Designing a minibinder for a Streptomyces VRR-NUC domain-containing protein

The target is a VRR-NUC domain-containing protein from Streptomyces, with the sequence: MSPAARAEQQLYRKLLAERYGPLDRLEAERFPVVSDAPGLAKGASEEQWRRHVREIAARYGWRLQYHTADSRRSDAGWPDEVFGHASQSRTLFVEFKTDSGRIRPAQRLWLAHLSDCGFEVALWRPRDLHTVLRVLGPARQRAVLPPNFRRPAG

The starting binder is: NDDEEELEKLEREMEKLYDIYMKFLDKNDDGDDDDGDDGGGDDDAANAKFFSYLINPITELYDKIMALR

In silico complex, binder last:
């Protein structure tokens, strides 16, 4: 890591500590990170992203939250999460990816077909946090697939 | 017009936090597939905490902004 990159990272940590209190290692040790191994970091990031979105959903009253624990026991490509909000009469299917994660053809097919059936369907990456807030939160924006979303060939 | 001034203040702060969040994502998602993190278990824990601590405040700020709009 370059000296400039280290200085920038320390600035971010300082700004967060000033606003939200000390960022210390005790919370990380009490709530262990899912994985530090390089081969698992990407999956852990998707898992962390999904967990944070679940917390946002709970904050806004999405009381139904279903995640398939073992995708090997379900049809290939089924979406990662289903959210339900009874008071708003909404059901939402979400595929989570890291910013660099690739969506598989089977996942693309499921999302497209569920959207064609009239459901709210989303493909969310961490960079989409603003959209997540607009969909789950008080704006009640309808979840839609990205404009360039395409079905797999076949 | 205290609500307009407060809204502008909150929107500026939201932009600042979101910029930090996006820069954090760029460093953590792009830089690493590989070995950028050879001795950095402490850096990984700090990054996970940093990521976690960004989403909650952004969400809280969003709520305050939406309450004023």
């Amino acid at each position: 890591m370059s000296p400039a990159a280290r200085a920038e990272q320390q600035l971010y940590r300082k700004l967060l500590a000033e606003r939200y209190g000390p960022l210390d290692r005790l919370e990380a040790e009490r709530f262990p990170v899912v994985s530090d191994a390089p081969g698992l970091a990407k999956g852990a990031s998707e898992e962390q992203w999904r967990r944070h979105v679940r917390e946002i959903a709970a904050r806004y009253g999405w009381r139904l939250q279903y995640h398939t624990a073992d995708s090997r026991r379900s049809d290939a490509g089924w979406p990662d999460e289903v959210f339900g909000h009874a008071s708003q009469s909404r059901t939402l299917f979400v595929e989570f990816k890291t910013d660099s994660g690739r969506i598989r053809p089977a996942q693309r097919l499921w999302l497209a077909h569920l959207s064609d059936c009239g459901f709210e369907v989303a493909l969310w990456r961490p960079r989409d946090l603003h959209t997540v807030l607009r969909v789950l939160g008080p704006a009640r924006q309808r979840a839609v697939l990205p404009p360039n979303f395409r079905r797999p060939a076949g | 017009n205290d609500d307009e001034e407060e809204l502008e203040k909150l929107e500026r702060e939201m932009e600042k936090l979101y910029d930090i969040y996006m820069k954090f994502l760029d460093k953590n998602d792009d830089g690493d597939d590989d070995d950028g993190d050879d001795g950095g278990g402490d850096d990984d824990a700090a990054n996970a905490k940093f990521f976690s601590y960004l989403i909650n405040p952004i969400t809280e700020l969003y709520d305050k902004i939406m309450a004023l709009r």

All structures and binding outcomes here are computed predictions, not measurements.

Given K23I/N47Y/S52T in the starting binder, the model expects essentially unaltered binding. I23 rests against target E8, and T52 meets target F31 and hydrogen-bonds to H52, where the old residues made only glancing contact. Y47 finds no partner. The added contacts bring no net benefit, so the starting binder remains the parent sequence.

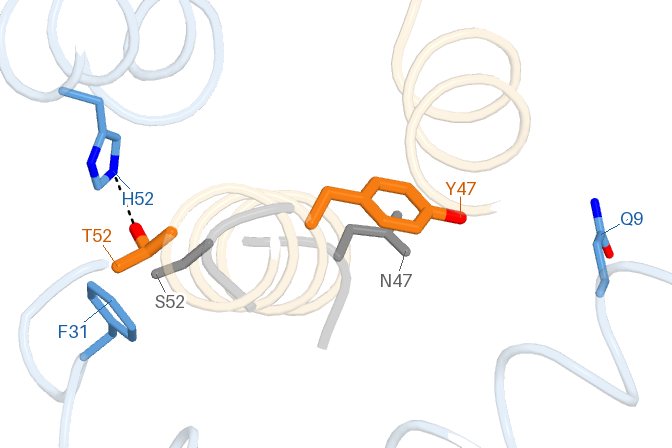
N47Y and S52T near target Q9, F31 and H52, with old side chains gray, new ones orange and target residues blue. In every panel, a dashed line is a polar contact in that particular model; the text goes by what most predictions agree on, which may be fewer bonds.

In this binder, I20T/K49N does not appreciably alter predicted binding. Position 20, in the first helix, trades packing against target Y12 for a hydrogen bond to R19, perhaps an even exchange. Position 49 stays peripheral.

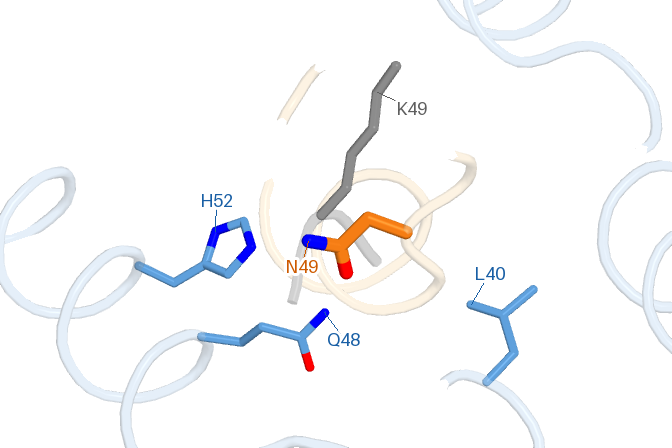
K49N near target L40, Q48 and H52, with the old binder overlaid on the new pose.

Following M14Y/L54M, predicted binding is enhanced. M14 only grazed target L133, whereas Y14 lies against target H130 and hydrogen-bonds to it, as suits an aromatic ring bearing a hydroxyl. In the second helix, M54 reaches target Y12, where leucine merely brushed L16. As the binder settles, its Y18 gains a hydrogen bond to the target L129 backbone and its Y62 meets target R134. Either substitution could be responsible, and both enter the parent sequence.

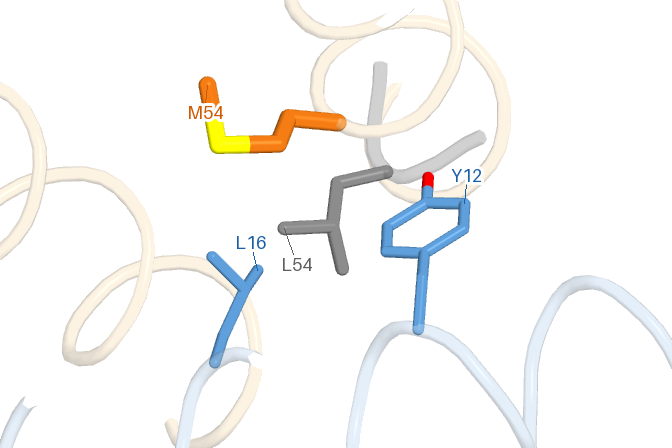
L54M beside target Y12 and L16.

Given D29E/D44K, the model expects much the same binding. Binder D29 hydrogen-bonded to target S100 but sat near the like-charged D99. E29 leaves both, so lost bonds and relieved repulsion may cancel. K44 has no lasting partner, while binder E60 gains a salt bridge to target R30.

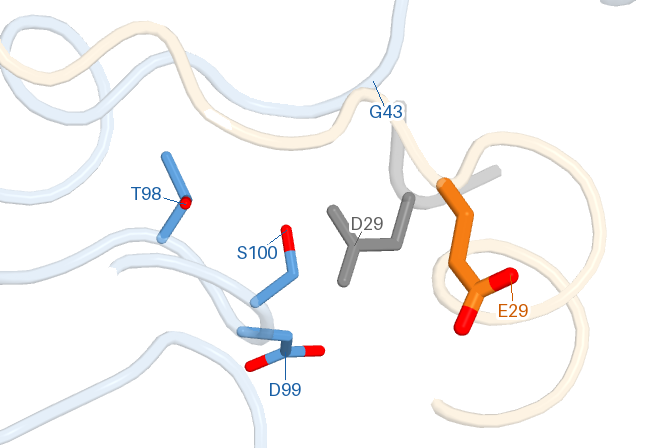
D29E near target T98, D99 and S100.

The pair K23R/G36D leaves modelled binding about the same. R23 forms a salt bridge with target E8 that lysine did not, and D36, in the binder's loop, stays free. Water competes for exposed charges, which may explain why the bridge adds so little.

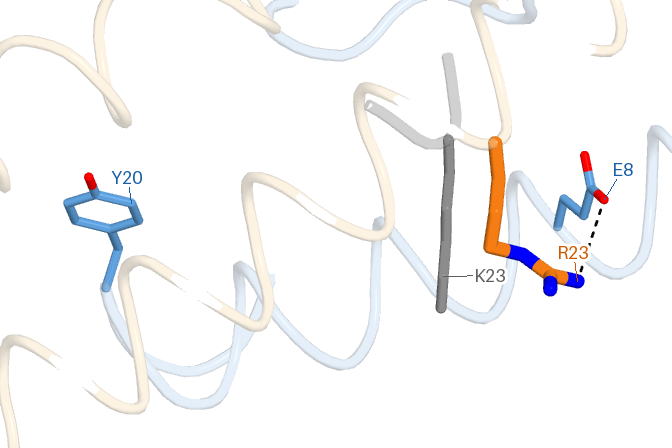
K23R with target E8 and Y20.

Following E13D/F24M, predicted binding is little changed. Both positions previously lacked stable contacts. D13 now touches target L15 but approaches the negative E18, and M24 meets target V34. Elsewhere, gains such as a bridge from binder K23 to target E8 accompany the loss of binder F51's contact with target W49.

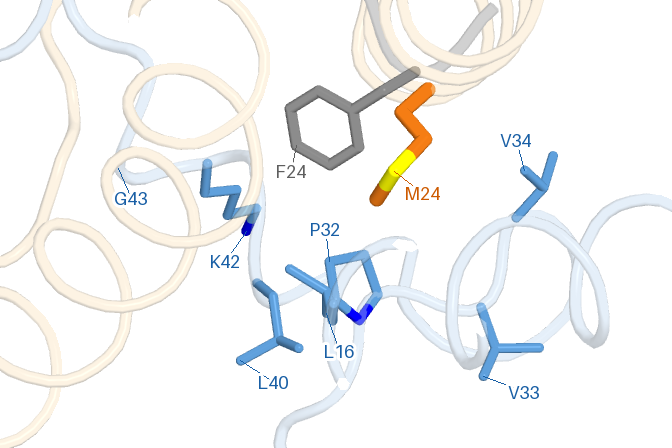
F24M near target P32, V34 and L40.

Given Y14F/Y18F/I55F, the model expects greatly diminished binding. Both new rings in the first helix still lie against target H130, but without hydroxyls, position 14 loses its hydrogen bond to H130 and position 18 its bonds to the target backbone at R127, L129 and H130. F55 keeps isoleucine's contacts and adds target I56. The missing hydroxyls are a likely cause, although the extra bulk at 55 cannot be excluded.

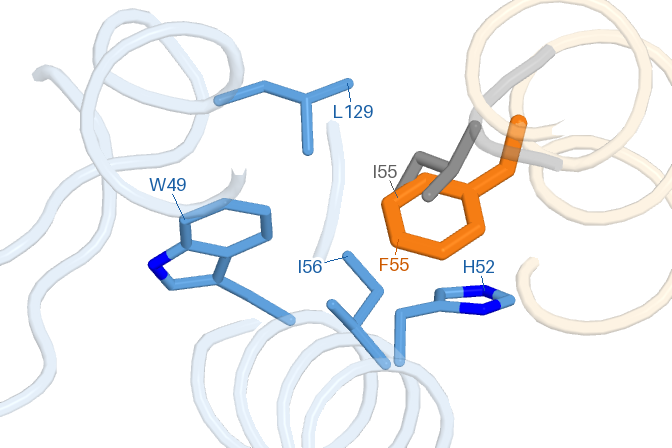
I55F among target W49, H52, I56 and L129.

In this binder, Y21F/T59E sharply reduces predicted binding. Y21 hydrogen-bonded to the backbone of target P126, whereas F21 cannot, and lies against target I56 and L129 in a different binding pose. T59 fitted against target R59 and L133, while E59 only skims L133 and R134. Losing an anchor or placing a charge beside a leucine could each be costly.

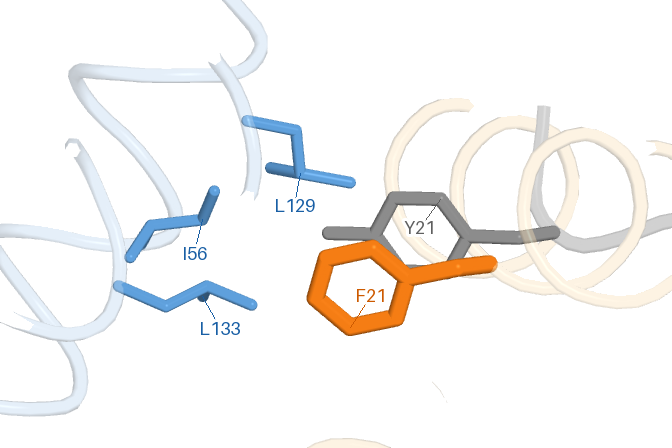
Y21F near target I56, L129 and L133, with the old binder overlaid on the new pose.

Following E13K/D35I, computed binding is effectively unaltered. K13 remains unengaged, and I35, in the loop, only brushes target R104. Even a charge reversal seems to matter little away from the interface.

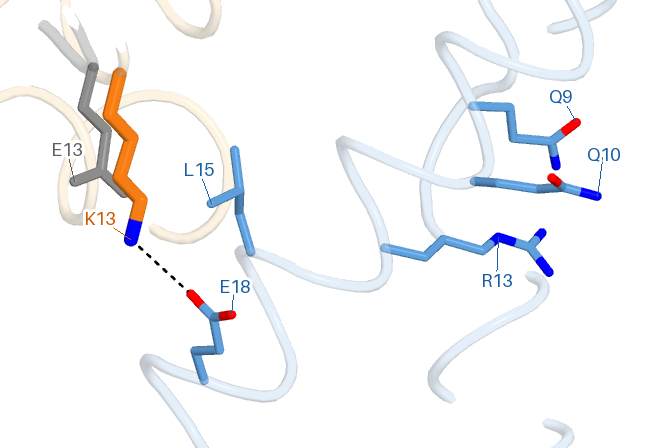
E13K near target R13, L15 and E18.

Given Y14N/A48Q, the model expects much weaker binding. The short asparagine scarcely reaches target H130, and the contacts of binder Y18 with the target L129 backbone and binder Y62 with target R134 disappear. Q48, like alanine, touches the target only lightly. This points to the loss of Y14, without isolating it.

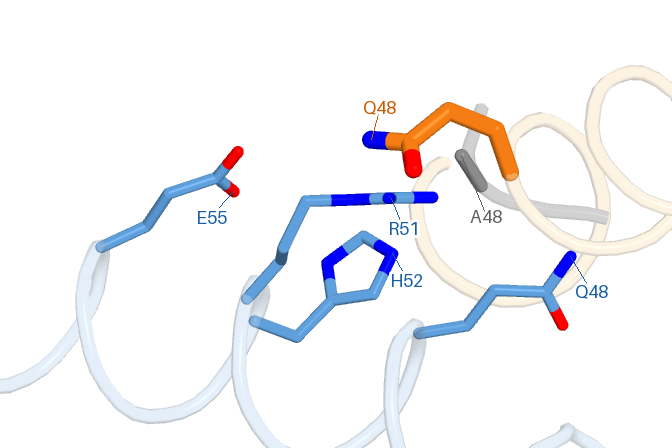
A48Q near target Q48, R51, H52 and E55.

The pair D29N/T59M makes little difference to predicted binding. N29 sheds both the charge repulsion with target D99 and the hydrogen bonds to S100. M59 spreads across target I56, R59, Y60 and L133, although binder F51 and I55 lose touch with target W49. Position 59 evidently has room for a longer, uncharged side chain.

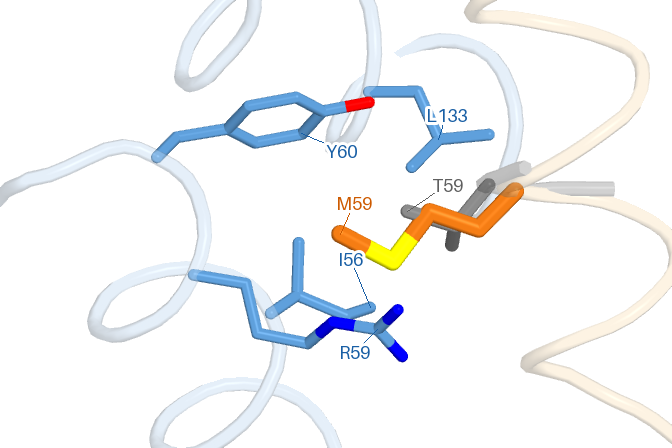
T59M among target I56, R59, Y60 and L133.

Following Y14D/Y21D/F24L, predicted binding is severely reduced. The model cannot place this design reliably, so its contacts are unknown. Small, charged aspartates replace the rings that engaged target H130, P126 and L129, which seems a likelier cause than the change at the previously unengaged position 24.

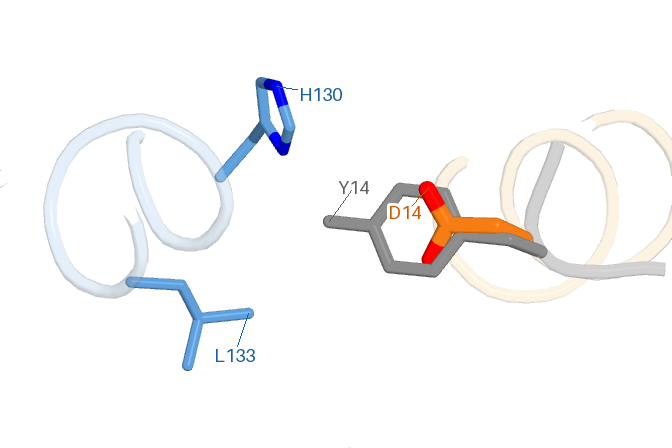
Y14D beside target H130 and L133, with the variant overlaid on the earlier design's pose.

Given N28S/D32A, the model expects similar binding. Position 28 exchanges contact with target A41 for contact with G43, including a hydrogen bond between backbones, which requires no particular side chain. Position 32, in the loop, remains marginal.

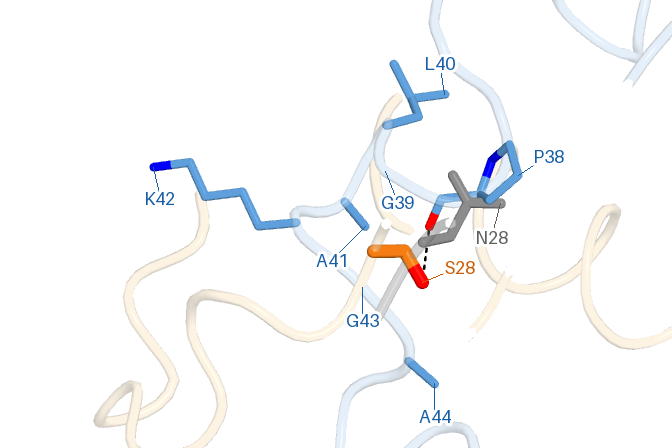
N28S beside the target stretch from P38 to A44.

In this binder, A48G/E60K has no clear effect on modelled binding. G48 stays at the fringe, and K60 lies against target Y20, where glutamate grazed R59. Binder T59 and Y62 lose their contacts with target R59 and R134, suggesting that neither contact is essential.

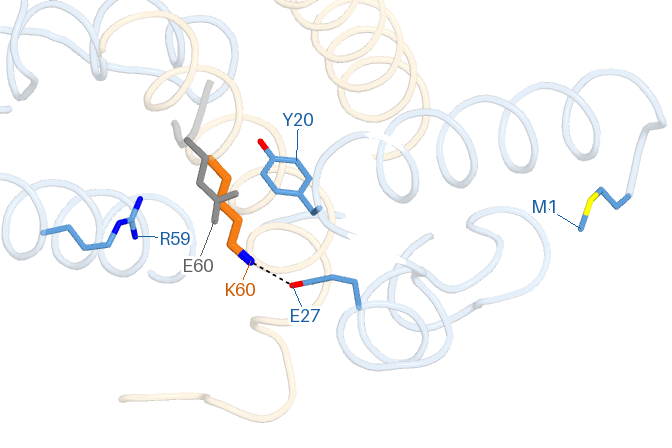
E60K near target Y20, E27 and R59.

Following D34Y/E60L/D63L, predicted binding is reduced. Binder D63 formed a salt bridge with target R59 and a hydrogen bond to Y60, whereas leucine can only lean against them. L60 gains nonpolar contact with target L26 and F31, and Y34 stays free. Since position 60 tolerated lysine, the lost polar bonds at 63 are the leading explanation, though not a proven one.

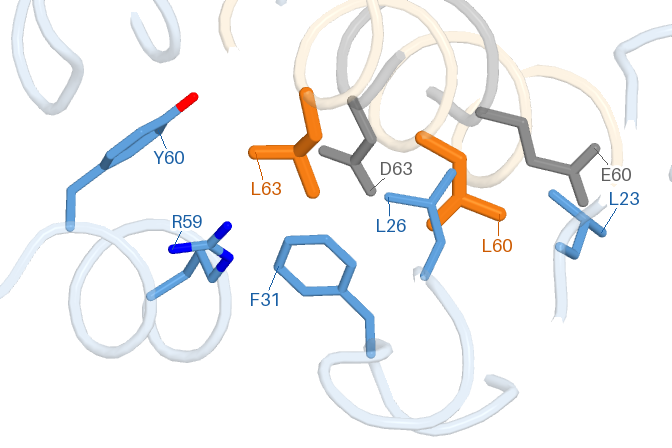
D63L and E60L near target L26, F31, R59 and Y60, with the old binder overlaid on the new pose.

Given N28A/D38S/N47L, the model expects roughly unchanged binding. None of the new residues holds a contact. The parent sequence's light touch on target E47, its packing against A41 and its hydrogen bond to the G43 backbone thus appear dispensable.

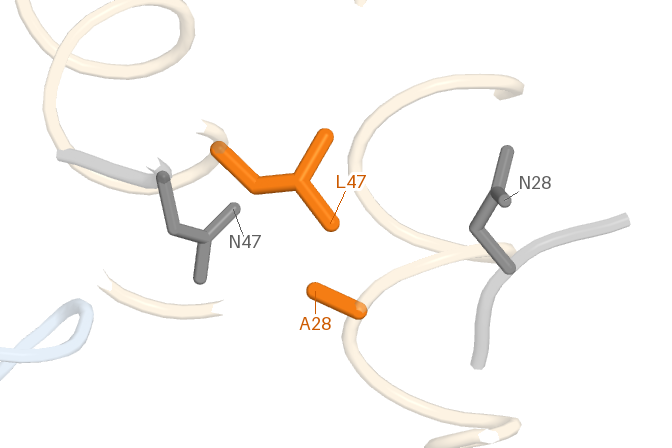
N47L and N28A, with the old binder overlaid on the new pose and no target residue close enough to draw.

The combination A48S/F51L/T59V does not noticeably alter predicted binding. S48 stays peripheral. L51 retains target A44 and H52 and meets Q48, but gives up W49 and P126. V59, similar in shape to threonine, keeps target R59 and L133 and adds I56, so a hydroxyl seems unnecessary here.

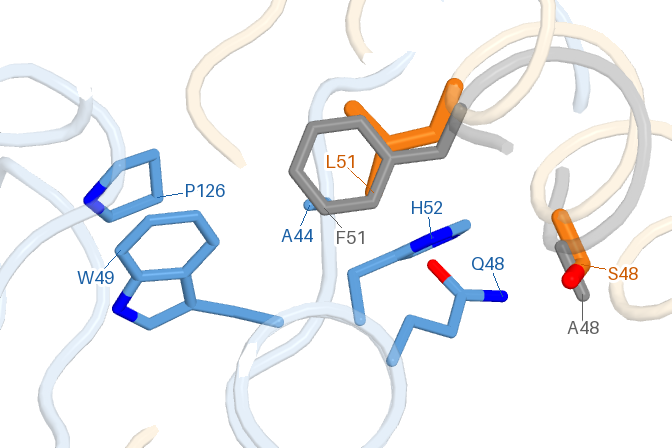
F51L and A48S near target A44, Q48, W49, H52 and P126.

Following D29E/G40S/P57R, computed binding is enhanced. E29 loses the hydrogen bonds to target S100 and rests against the like-charged D99. Neither S40 nor R57 holds a target contact, though binder N47 gains a hydrogen bond to the target G39 backbone. These contacts do not readily explain the gain, and D29E brought none when paired with D44K. Replacing a proline within the second helix, or a flexible loop glycine, might steady the binder itself. All three substitutions enter the parent sequence.

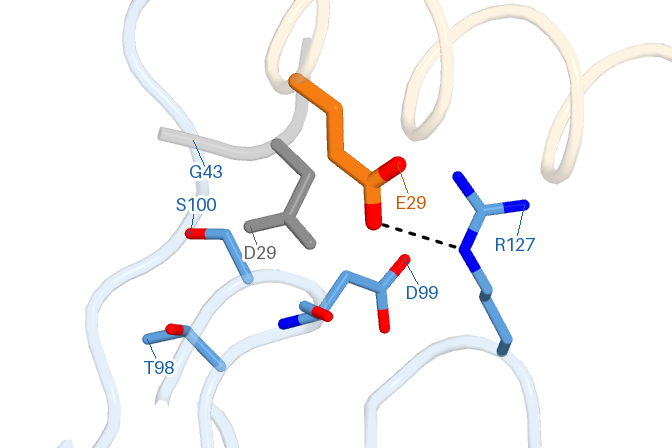
D29E near target D99, S100 and R127.

Given M22E/D34L, the model expects binding comparable to that of the parent sequence. E22 loses methionine's contact with target R127 and forms no salt bridge despite its opposite charge, while L34 stays free. Binder N47's bond to target G39 also vanishes, without evident cost.

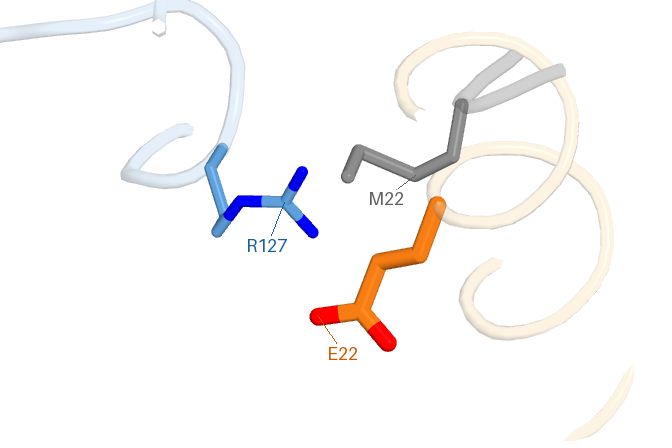
M22E beside target R127.

The best design carries M14Y/D29E/G40S/L54M/P57R and is predicted to bind far better than the starting binder, with a confidently modelled interface. Its sequence is: NDDEEELEKLEREYEKLYDIYMKFLDKNEDGDDDDGDDGSGDDDAANAKFFSYMINRITELYDKIMALR

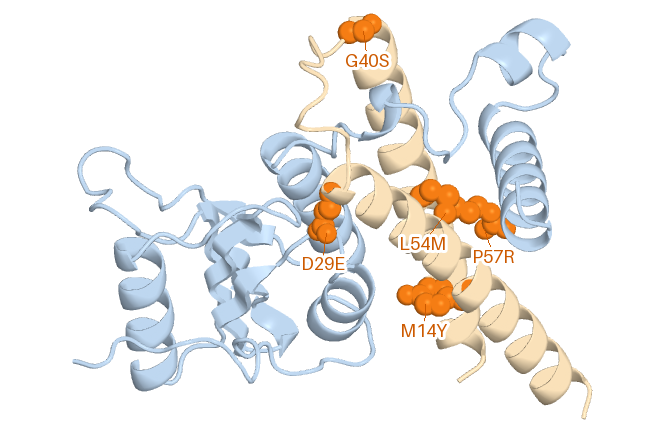
The final complex, with the target pale blue, the binder pale orange and the side chains that differ from the start as orange spheres.

For this target, the predictions favor tyrosines at binder positions 14, 18 and 21, whose rings cover target P126, L129 and H130 while their hydroxyls can bond to H130 and the nearby backbone. Every design that replaces one is predicted to bind far more weakly, though always alongside other substitutions. In the second helix, nonpolar side chains at 51, 55, 58 and 62 cover target W49, H52, L129 and L133. Position 59 accepts uncharged threonine, valine or methionine, and aspartate at 63 suits target R59 and Y60. The predictions also favor keeping M54, E29, S40 and R57, whose individual contributions are unresolved.

The changes to avoid, on this computed evidence, are removing the tyrosine rings or hydroxyls, placing an acid at 59, and trading the polar bonds at 63 for nonpolar contact. Extra contacts at peripheral positions such as 13, 23 and 28 offer little predicted gain.